# Nanobody substitutions against a putative transcriptional regulator

The target was a putative transcriptional regulator from Actinomycetes.

Target sequence (possibly a single domain): MVKPTRVTNSIRALRYTRDEMTQAELAKRIGVTRQTVIAIEQGRYSPSLELAFQIAHVLGVPLDDVFQYPGEEK

Starting nanobody (numbered sequentially, not by an antibody scheme): QLQLVESGGGLVQAGGSLRLSCTASGSIGNAGWFRQGPGKEREFVAYILRGTGSTYYADSVKGRFTISRDNAKNTLYLQMNSLKSEDTAVYYCAADYRSGGILEYVWGKGTRVTVSS

All structures and binding effects described here were predicted by computation, not measured in a laboratory.

## 1. R98W

Arg98, in the nanobody's CDR3 loop, only grazed target Gly43 and Glu73. The R98W mutant came out level with the starting design in the prediction and was not kept. Tryptophan rested against target Gln42, Glu73 and Lys74, but the last two form the presumably flexible end of the chain, where extra contact may be worth little.

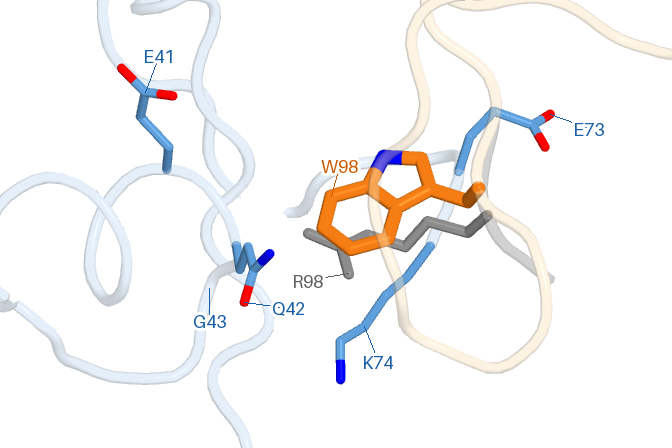
R98W near target Gln42, Glu73 and Lys74, with the old side chain in gray, the new one in orange and target residues in blue. Throughout, dashed lines are the polar contacts of just the one model drawn; the text follows the consensus of the predictions, so the two can differ.

## 2. L49E

L49E replaced a CDR2 leucine that lay against target Ser10 and Asp65. In the prediction, this mutant fell far behind the starting design. It could not be placed reliably on the target, probably because it exchanged nonpolar packing for a negative charge beside Asp65.

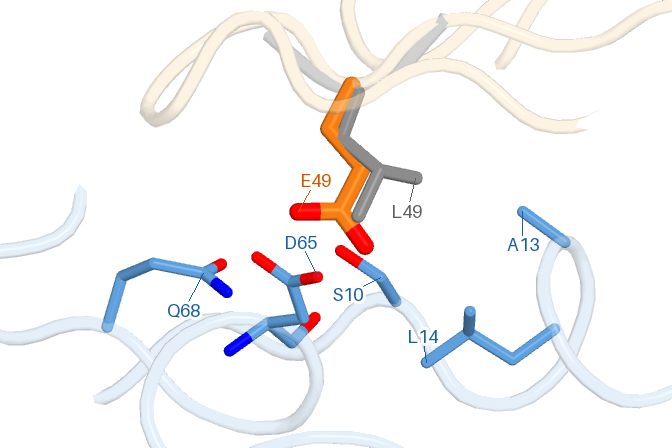
L49E laid onto the earlier design's pose, with target Ser10, Leu14 and Asp65.

## 3. Y56A + G101Y

Nanobody Tyr56, just past CDR2, sat against target Leu14, Thr17 and Val61 and hydrogen-bonded to Asp65, while Gly101 in CDR3 had no consistent partner. Y56A + G101Y came out far behind the start in the prediction. No dependable pose emerged. Losing the tyrosine's ring and hydroxyl is a plausible cause, though the added bulk in CDR3 may also have mattered.

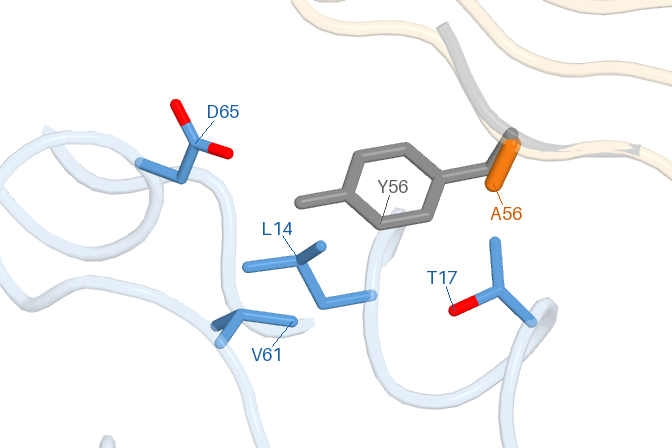
Y56A laid onto the earlier design's pose, with target Leu14, Thr17, Val61 and Asp65.

## 4. L49D + T52I

Both substituted CDR2 residues touched target Asp65: Leu49 also met Ser10, and Thr52 gave the aspartate a hydrogen bond. The prediction put L49D + T52I far behind the starting design. The binding mode was uncertain, but either a like charge next to Asp65 or the loss of the threonine hydroxyl could have hurt.

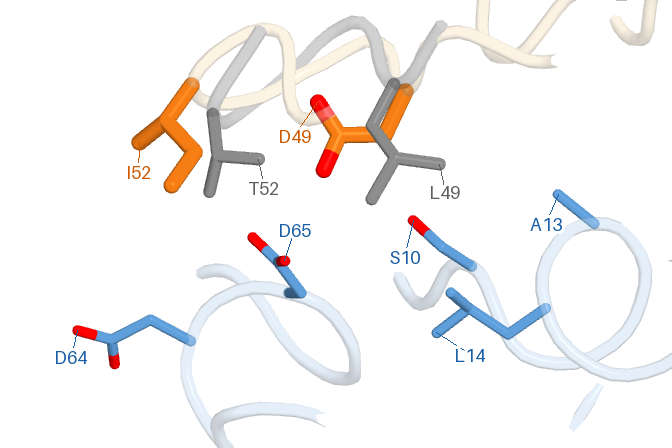
L49D + T52I superimposed on the earlier design's pose, near target Ser10, Asp64 and Asp65.

## 5. L49W + Y105W

Tryptophans replaced nanobody Leu49, which contacted target Ser10 and Asp65, and CDR3 Tyr105, which leaned on target Arg12. The mutant came out behind the start in the prediction. It had no trustworthy pose. An indole may be too large for position 49, although the two substitutions were not separated.

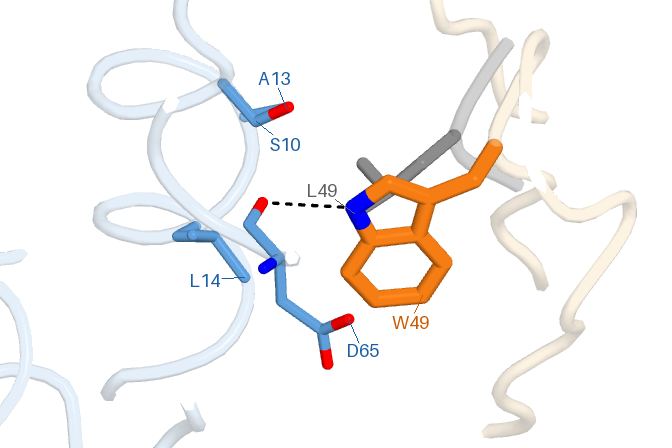
L49W with target Ser10, Ala13, Leu14 and Asp65.

## 6. L103Y

Leu103 in CDR3 used its backbone to hydrogen-bond to target Gln42. L103Y made no real difference in the prediction, so the starting design stayed in place. The tyrosine kept a backbone bond to Gln42 and lay against it and target Thr8, while nanobody Tyr105 reached target Tyr16. A main-chain bond can survive a side-chain swap, which may explain the tolerance.

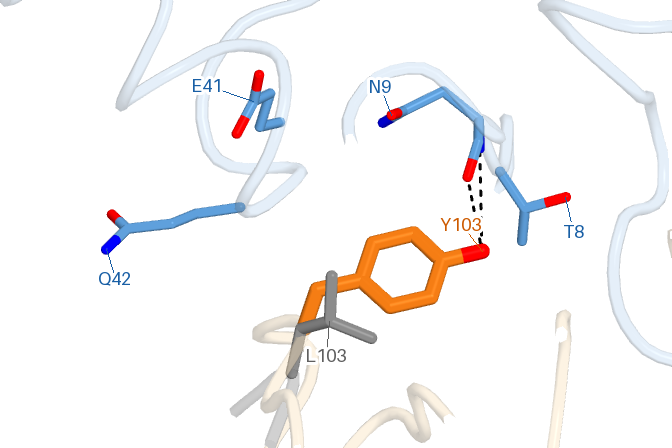
L103Y beside target Thr8, Asn9 and Gln42.

## 7. L103Q + Y105E

This mutant changed nanobody Leu103, with its backbone bond to target Gln42, and Tyr105, which rested on target Arg12. It came out ahead in the prediction and became the best design so far.

Gln103 kept the backbone bond, packed against Gln42 and added a hydrogen bond to the backbone of target Asn9. Glu105 still lay along Arg12, but now formed a salt bridge with it and a hydrogen bond with target Tyr16. Polar partners probably suit this polar, positively charged patch, though neither substitution can be credited alone.

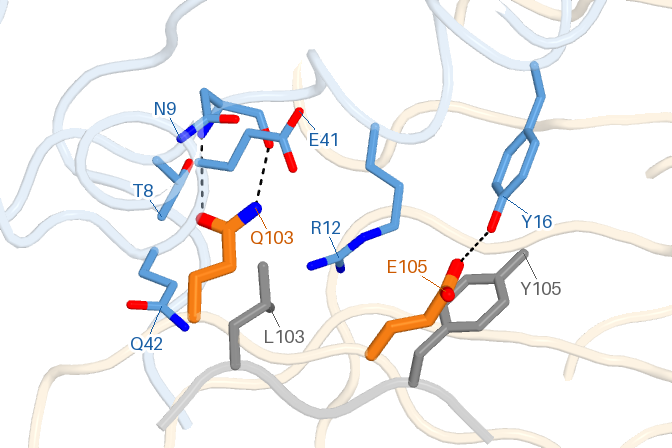
L103Q + Y105E with target Asn9, Arg12, Tyr16 and Gln42.

## 8. G51S + I102Y

Gly51 in CDR2 had no lasting contact, and Ile102 in CDR3 lay against target Arg44. G51S + I102Y drew level with the best design so far in the prediction and was set aside. Ser51 only brushed target Gln68, and Tyr102 touched target Pro4 as well as Arg44. These additions were apparently too marginal to matter.

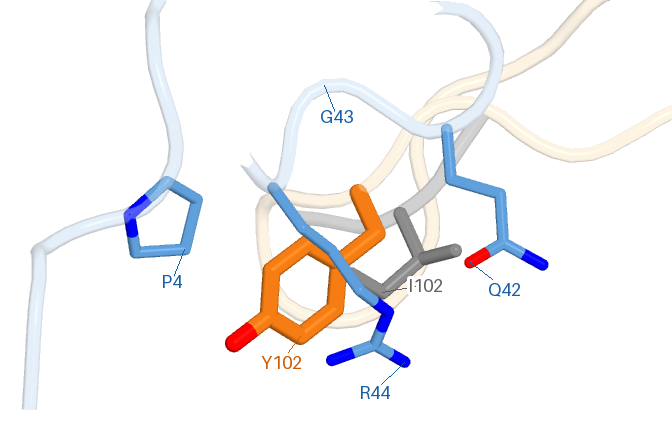
I102Y near target Pro4 and Arg44.

## 9. I102L

I102L exchanged the same nanobody isoleucine, next to target Arg44, for its isomer. The mutant was neither ahead nor behind in the prediction, and Ile102 stayed. Leucine also reached target Pro4 and Arg44, suggesting that this position accepts several large side chains.

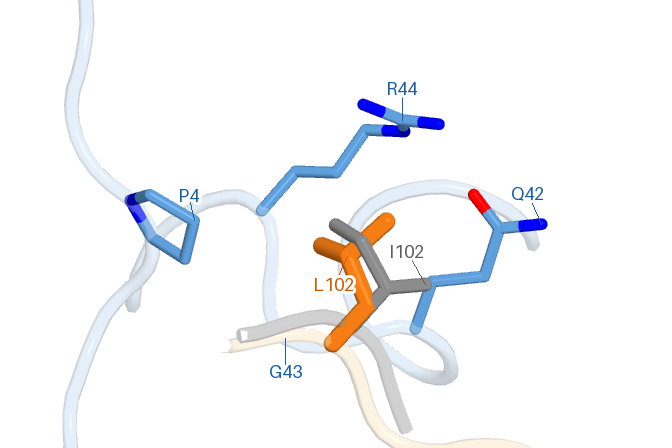
I102L alongside target Pro4, Gln42 and Arg44.

## 10. Y47M

Nanobody Tyr47, just before CDR2, touched target Ala13. With Y47M the design moved ahead in the prediction, and the substitution was carried forward alongside Gln103 and Glu105.

Methionine spread across Ala13, Tyr16 and Thr17 on one face of a target helix. Nanobody Asn30 gained contact with Ala13 while losing its bond to the backbone of target Asn9, and Gln103 met target Thr8. A flexible nonpolar chain probably follows this helix surface better than a rigid ring.

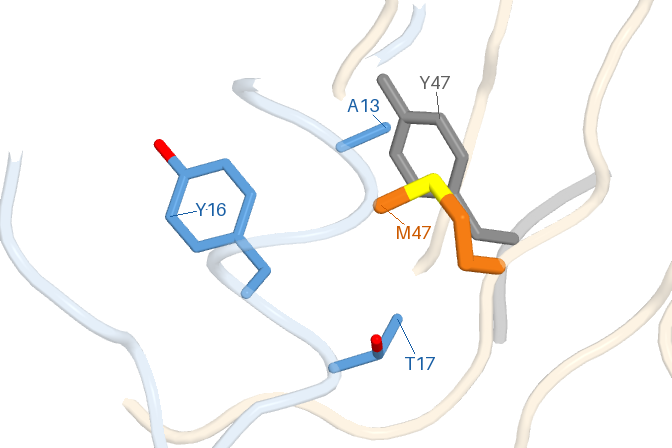
Y47M facing target Ala13, Tyr16 and Thr17.

## 11. S27Q + T52Y

Ser27 in CDR1 made no regular contact, whereas nanobody Thr52 touched target Asp64 and Asp65 and hydrogen-bonded to the latter. In the prediction, S27Q + T52Y roughly tied with the best design so far and was not adopted.

Gln27 still had no partner, and Tyr52 retained only Asp64. Nanobody Phe44 let go of target Glu20, but Asn30, Leu49 and Arg50 picked up target Asn9, Leu14 and Thr8, respectively. The gains may have offset the losses.

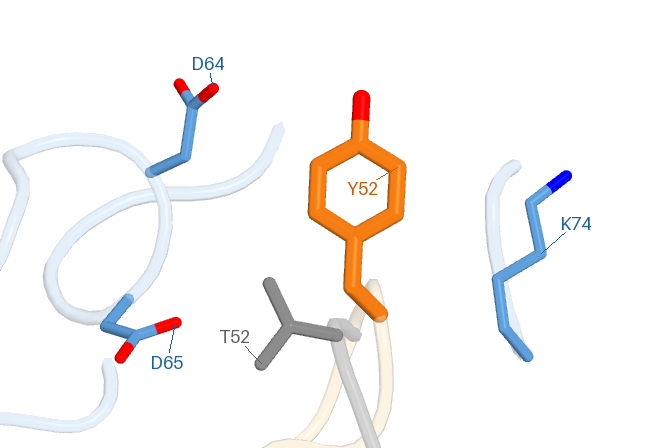
T52Y near target Asp64, Asp65 and Lys74.

## 12. M47D + L49I

Nanobody Met47 covered target Ala13, Tyr16 and Thr17, next to Leu49 on target Ser10 and Asp65. M47D + L49I landed far behind the best design so far in the prediction. Asp47 hardly reached the helix, Ile49 lost Ser10, and packing elsewhere fell away, although nanobody Arg50 gained a salt bridge to target Glu73. A short charged residue probably suits this largely nonpolar surface poorly, and isoleucine's different branching may have added to the cost.

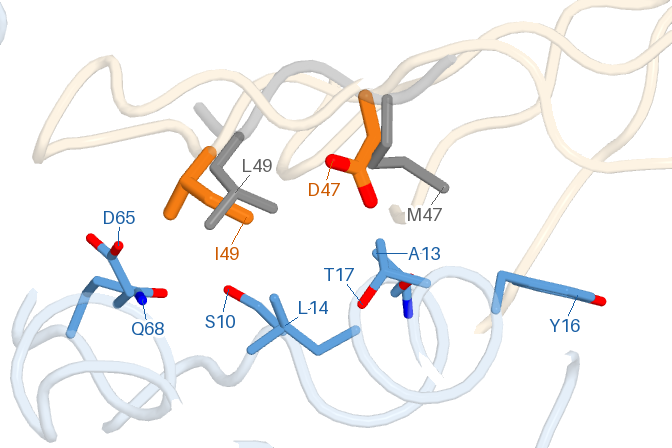
M47D + L49I with target Ser10, Ala13, Tyr16, Thr17 and Asp65.

## 13. L49D + Y56I

Nanobody Leu49 lay on target Ser10 and Asp65, and Tyr56 bonded to Asp65 while covering target Leu14, Thr17 and Val61. The prediction left L49D + Y56I far behind the best design so far. The complex had no well-defined arrangement. Repulsion from Asp65 and loss of the tyrosine's ring and hydroxyl were both likely contributors.

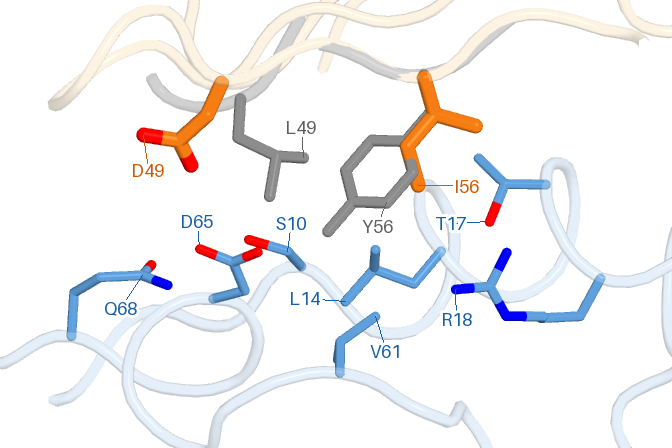
L49D + Y56I laid onto the earlier design's pose, with target Ser10, Leu14, Val61 and Asp65.

## 14. L49Y + T52N

Tyrosine replaced nanobody Leu49, beside target Ser10 and Asp65, and asparagine replaced Thr52, which touched target Asp64 and bonded to Asp65. This mutant came out far behind the best design so far in the prediction. Its placement was unreliable. Since position 52 had tolerated tyrosine in mutant 11, crowding at 49 is the likelier, though unproven, cause.

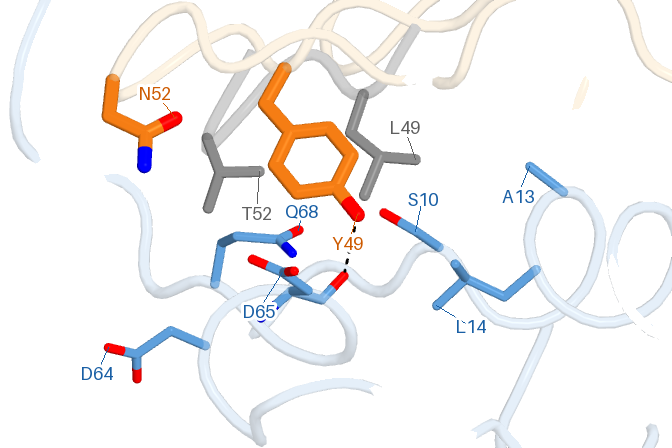
L49Y + T52N near target Ser10, Asp64 and Asp65.

## 15. R98K + G101E

In the best design so far, Arg98 hydrogen-bonded to the backbone of target Thr5 and touched Thr8, while nanobody Gly101 skimmed target Pro4, Thr5 and Gln42. R98K + G101E fell behind in the prediction. Lys98 lost the hydrogen bond, both new side chains made only faint contact, and nanobody Ile102 and Gln103 lost packing. Either substitution could have unsettled CDR3.

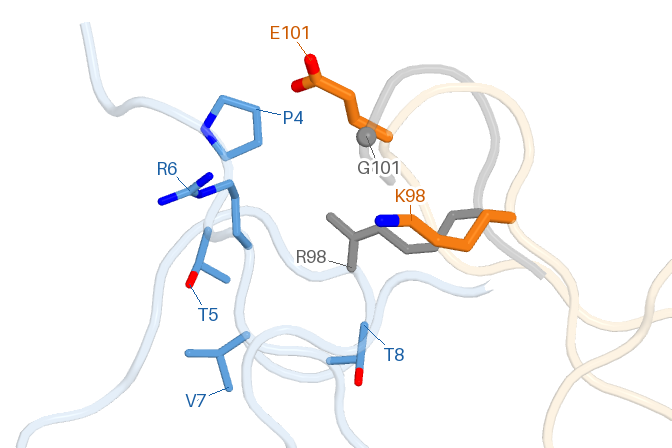
R98K + G101E with target Pro4, Thr5 and Thr8.

## 16. S54A + G101A

Alanines replaced CDR2 Ser54, a hydrogen-bond partner of target Asp65, and nanobody Gly101, which lightly touched target Pro4, Thr5 and Gln42. The pair came out behind the best design so far in the prediction. Ala54 could not make the bond. Ala101 settled against Pro4, but nanobody Ile102 and Gln103 slipped off target Gln42 and Thr8, respectively. The missing hydroxyl, a less flexible CDR3, or both may have been responsible.

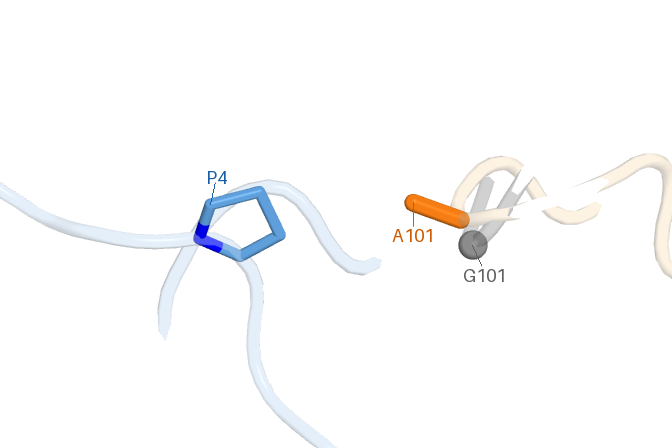
G101A beside target Pro4.

## 17. Y56D + E104T

Nanobody Tyr56 spanned target Leu14, Thr17, Val61 and Asp65, whereas Glu104 in CDR3 scarcely met target Arg12. Y56D + E104T dropped far behind the best design so far in the prediction.

Asp56 retained only Thr17, and Thr104 had no stable contact. Nanobody Thr52 lost its packing against Asp65, Ser54 its bond to that residue, and Met47 its contact with target Tyr16. This pattern points to the acid at 56 disrupting the cluster around Asp65, although it was not tested alone.

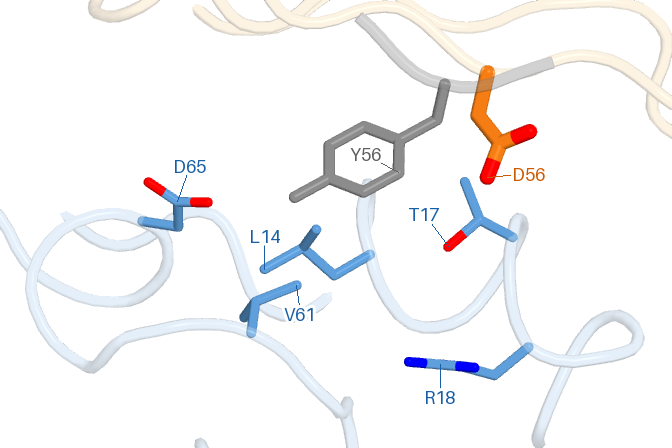
Y56D with target Leu14, Thr17, Val61 and Asp65.

## 18. M47Y + R50S

M47Y restored tyrosine where nanobody Met47 covered target Ala13, Tyr16 and Thr17, and R50S removed a CDR2 arginine bonded to the backbone of target Glu73. In the prediction, the mutant came out far behind the best design so far. Tyr47 again reached only Ala13, and Ser50 found no steady partner. The setback was larger than the gain from Y47M, suggesting that Arg50 also contributed.

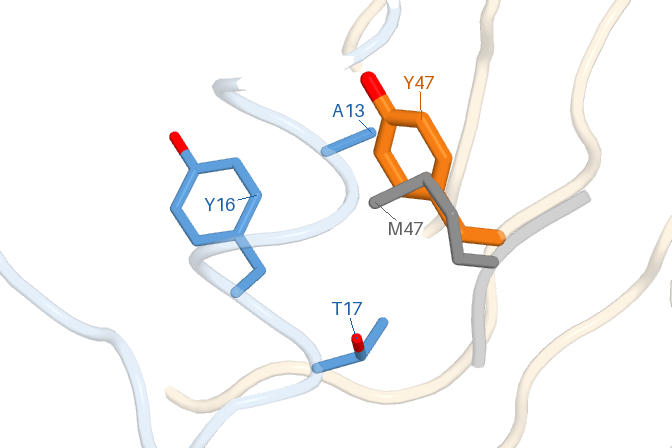
M47Y facing target Ala13, Tyr16 and Thr17.

## 19. R98L + I102Y

Nanobody Arg98 contacted target Thr8 and the Thr5 backbone, and Ile102 lay against target Pro4, Gln42 and Arg44. R98L + I102Y came out ahead of the best design so far in the prediction and was kept.

Leu98 gave up the hydrogen bond and nestled against target Thr8 and Glu72, while Tyr102 covered Pro4 and Arg44. Nanobody Asn30 regained its bond to the backbone of target Asn9, and Leu49 and Arg50 reached target Leu14 and Thr8, respectively. Better overall packing may explain the gain. The neutral result of mutant 8, which included I102Y, hints that Leu98 or the combination mattered.

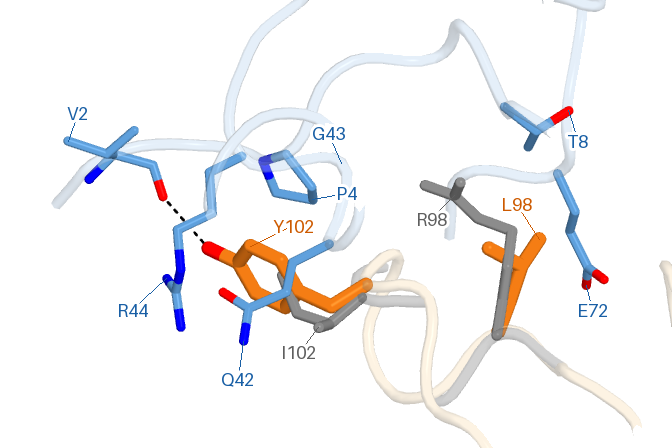
R98L + I102Y with target Pro4, Thr8, Arg44 and Glu72.

## The resulting design

The overall best design was mutant 19, carrying Y47M + R98L + I102Y + L103Q + Y105E. It came out far ahead of the start in the prediction, with moderate confidence in the modelled interface.

Final nanobody: QLQLVESGGGLVQAGGSLRLSCTASGSIGNAGWFRQGPGKEREFVAMILRGTGSTYYADSVKGRFTISRDNAKNTLYLQMNSLKSEDTAVYYCAADYLSGGYQEEVWGKGTRVTVSS

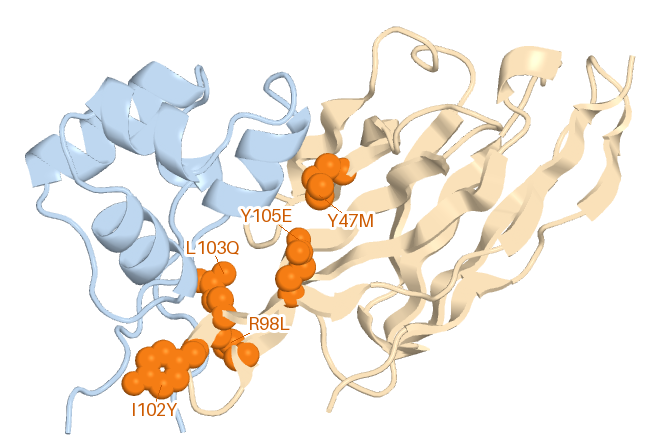
The whole final complex, with the target in pale blue, the nanobody in pale orange and side chains that differ from the start as orange spheres.

## What this target wants from a binder

The predictions favored a core built around CDR2. Flexible, nonpolar Met47 covered target Ala13, Tyr16 and Thr17, supported by nanobody Asn30, Phe34 and Phe44. Nanobody Leu49 and aromatic Tyr56 packed beside target Leu14, while the hydroxyls of Thr52, Ser54 and Tyr56 bonded to target Asp65. Of these hydroxyls, that of Thr52 appeared dispensable. Nanobody Arg50 seemed worth keeping.

In CDR3, the predictions favored polar Gln103 together with acidic Glu105, facing target Asn9, Gln42, Arg12 and Tyr16, and the packing pair Leu98 and Tyr102. Position 102 accepted isoleucine, leucine or tyrosine.

They disfavored acids at nanobody positions 47, 49 and 56. Every mutant that replaced Leu49, Ser54, Tyr56 or Gly101 came out behind, so these are best left alone, although only Leu49 was tested by itself.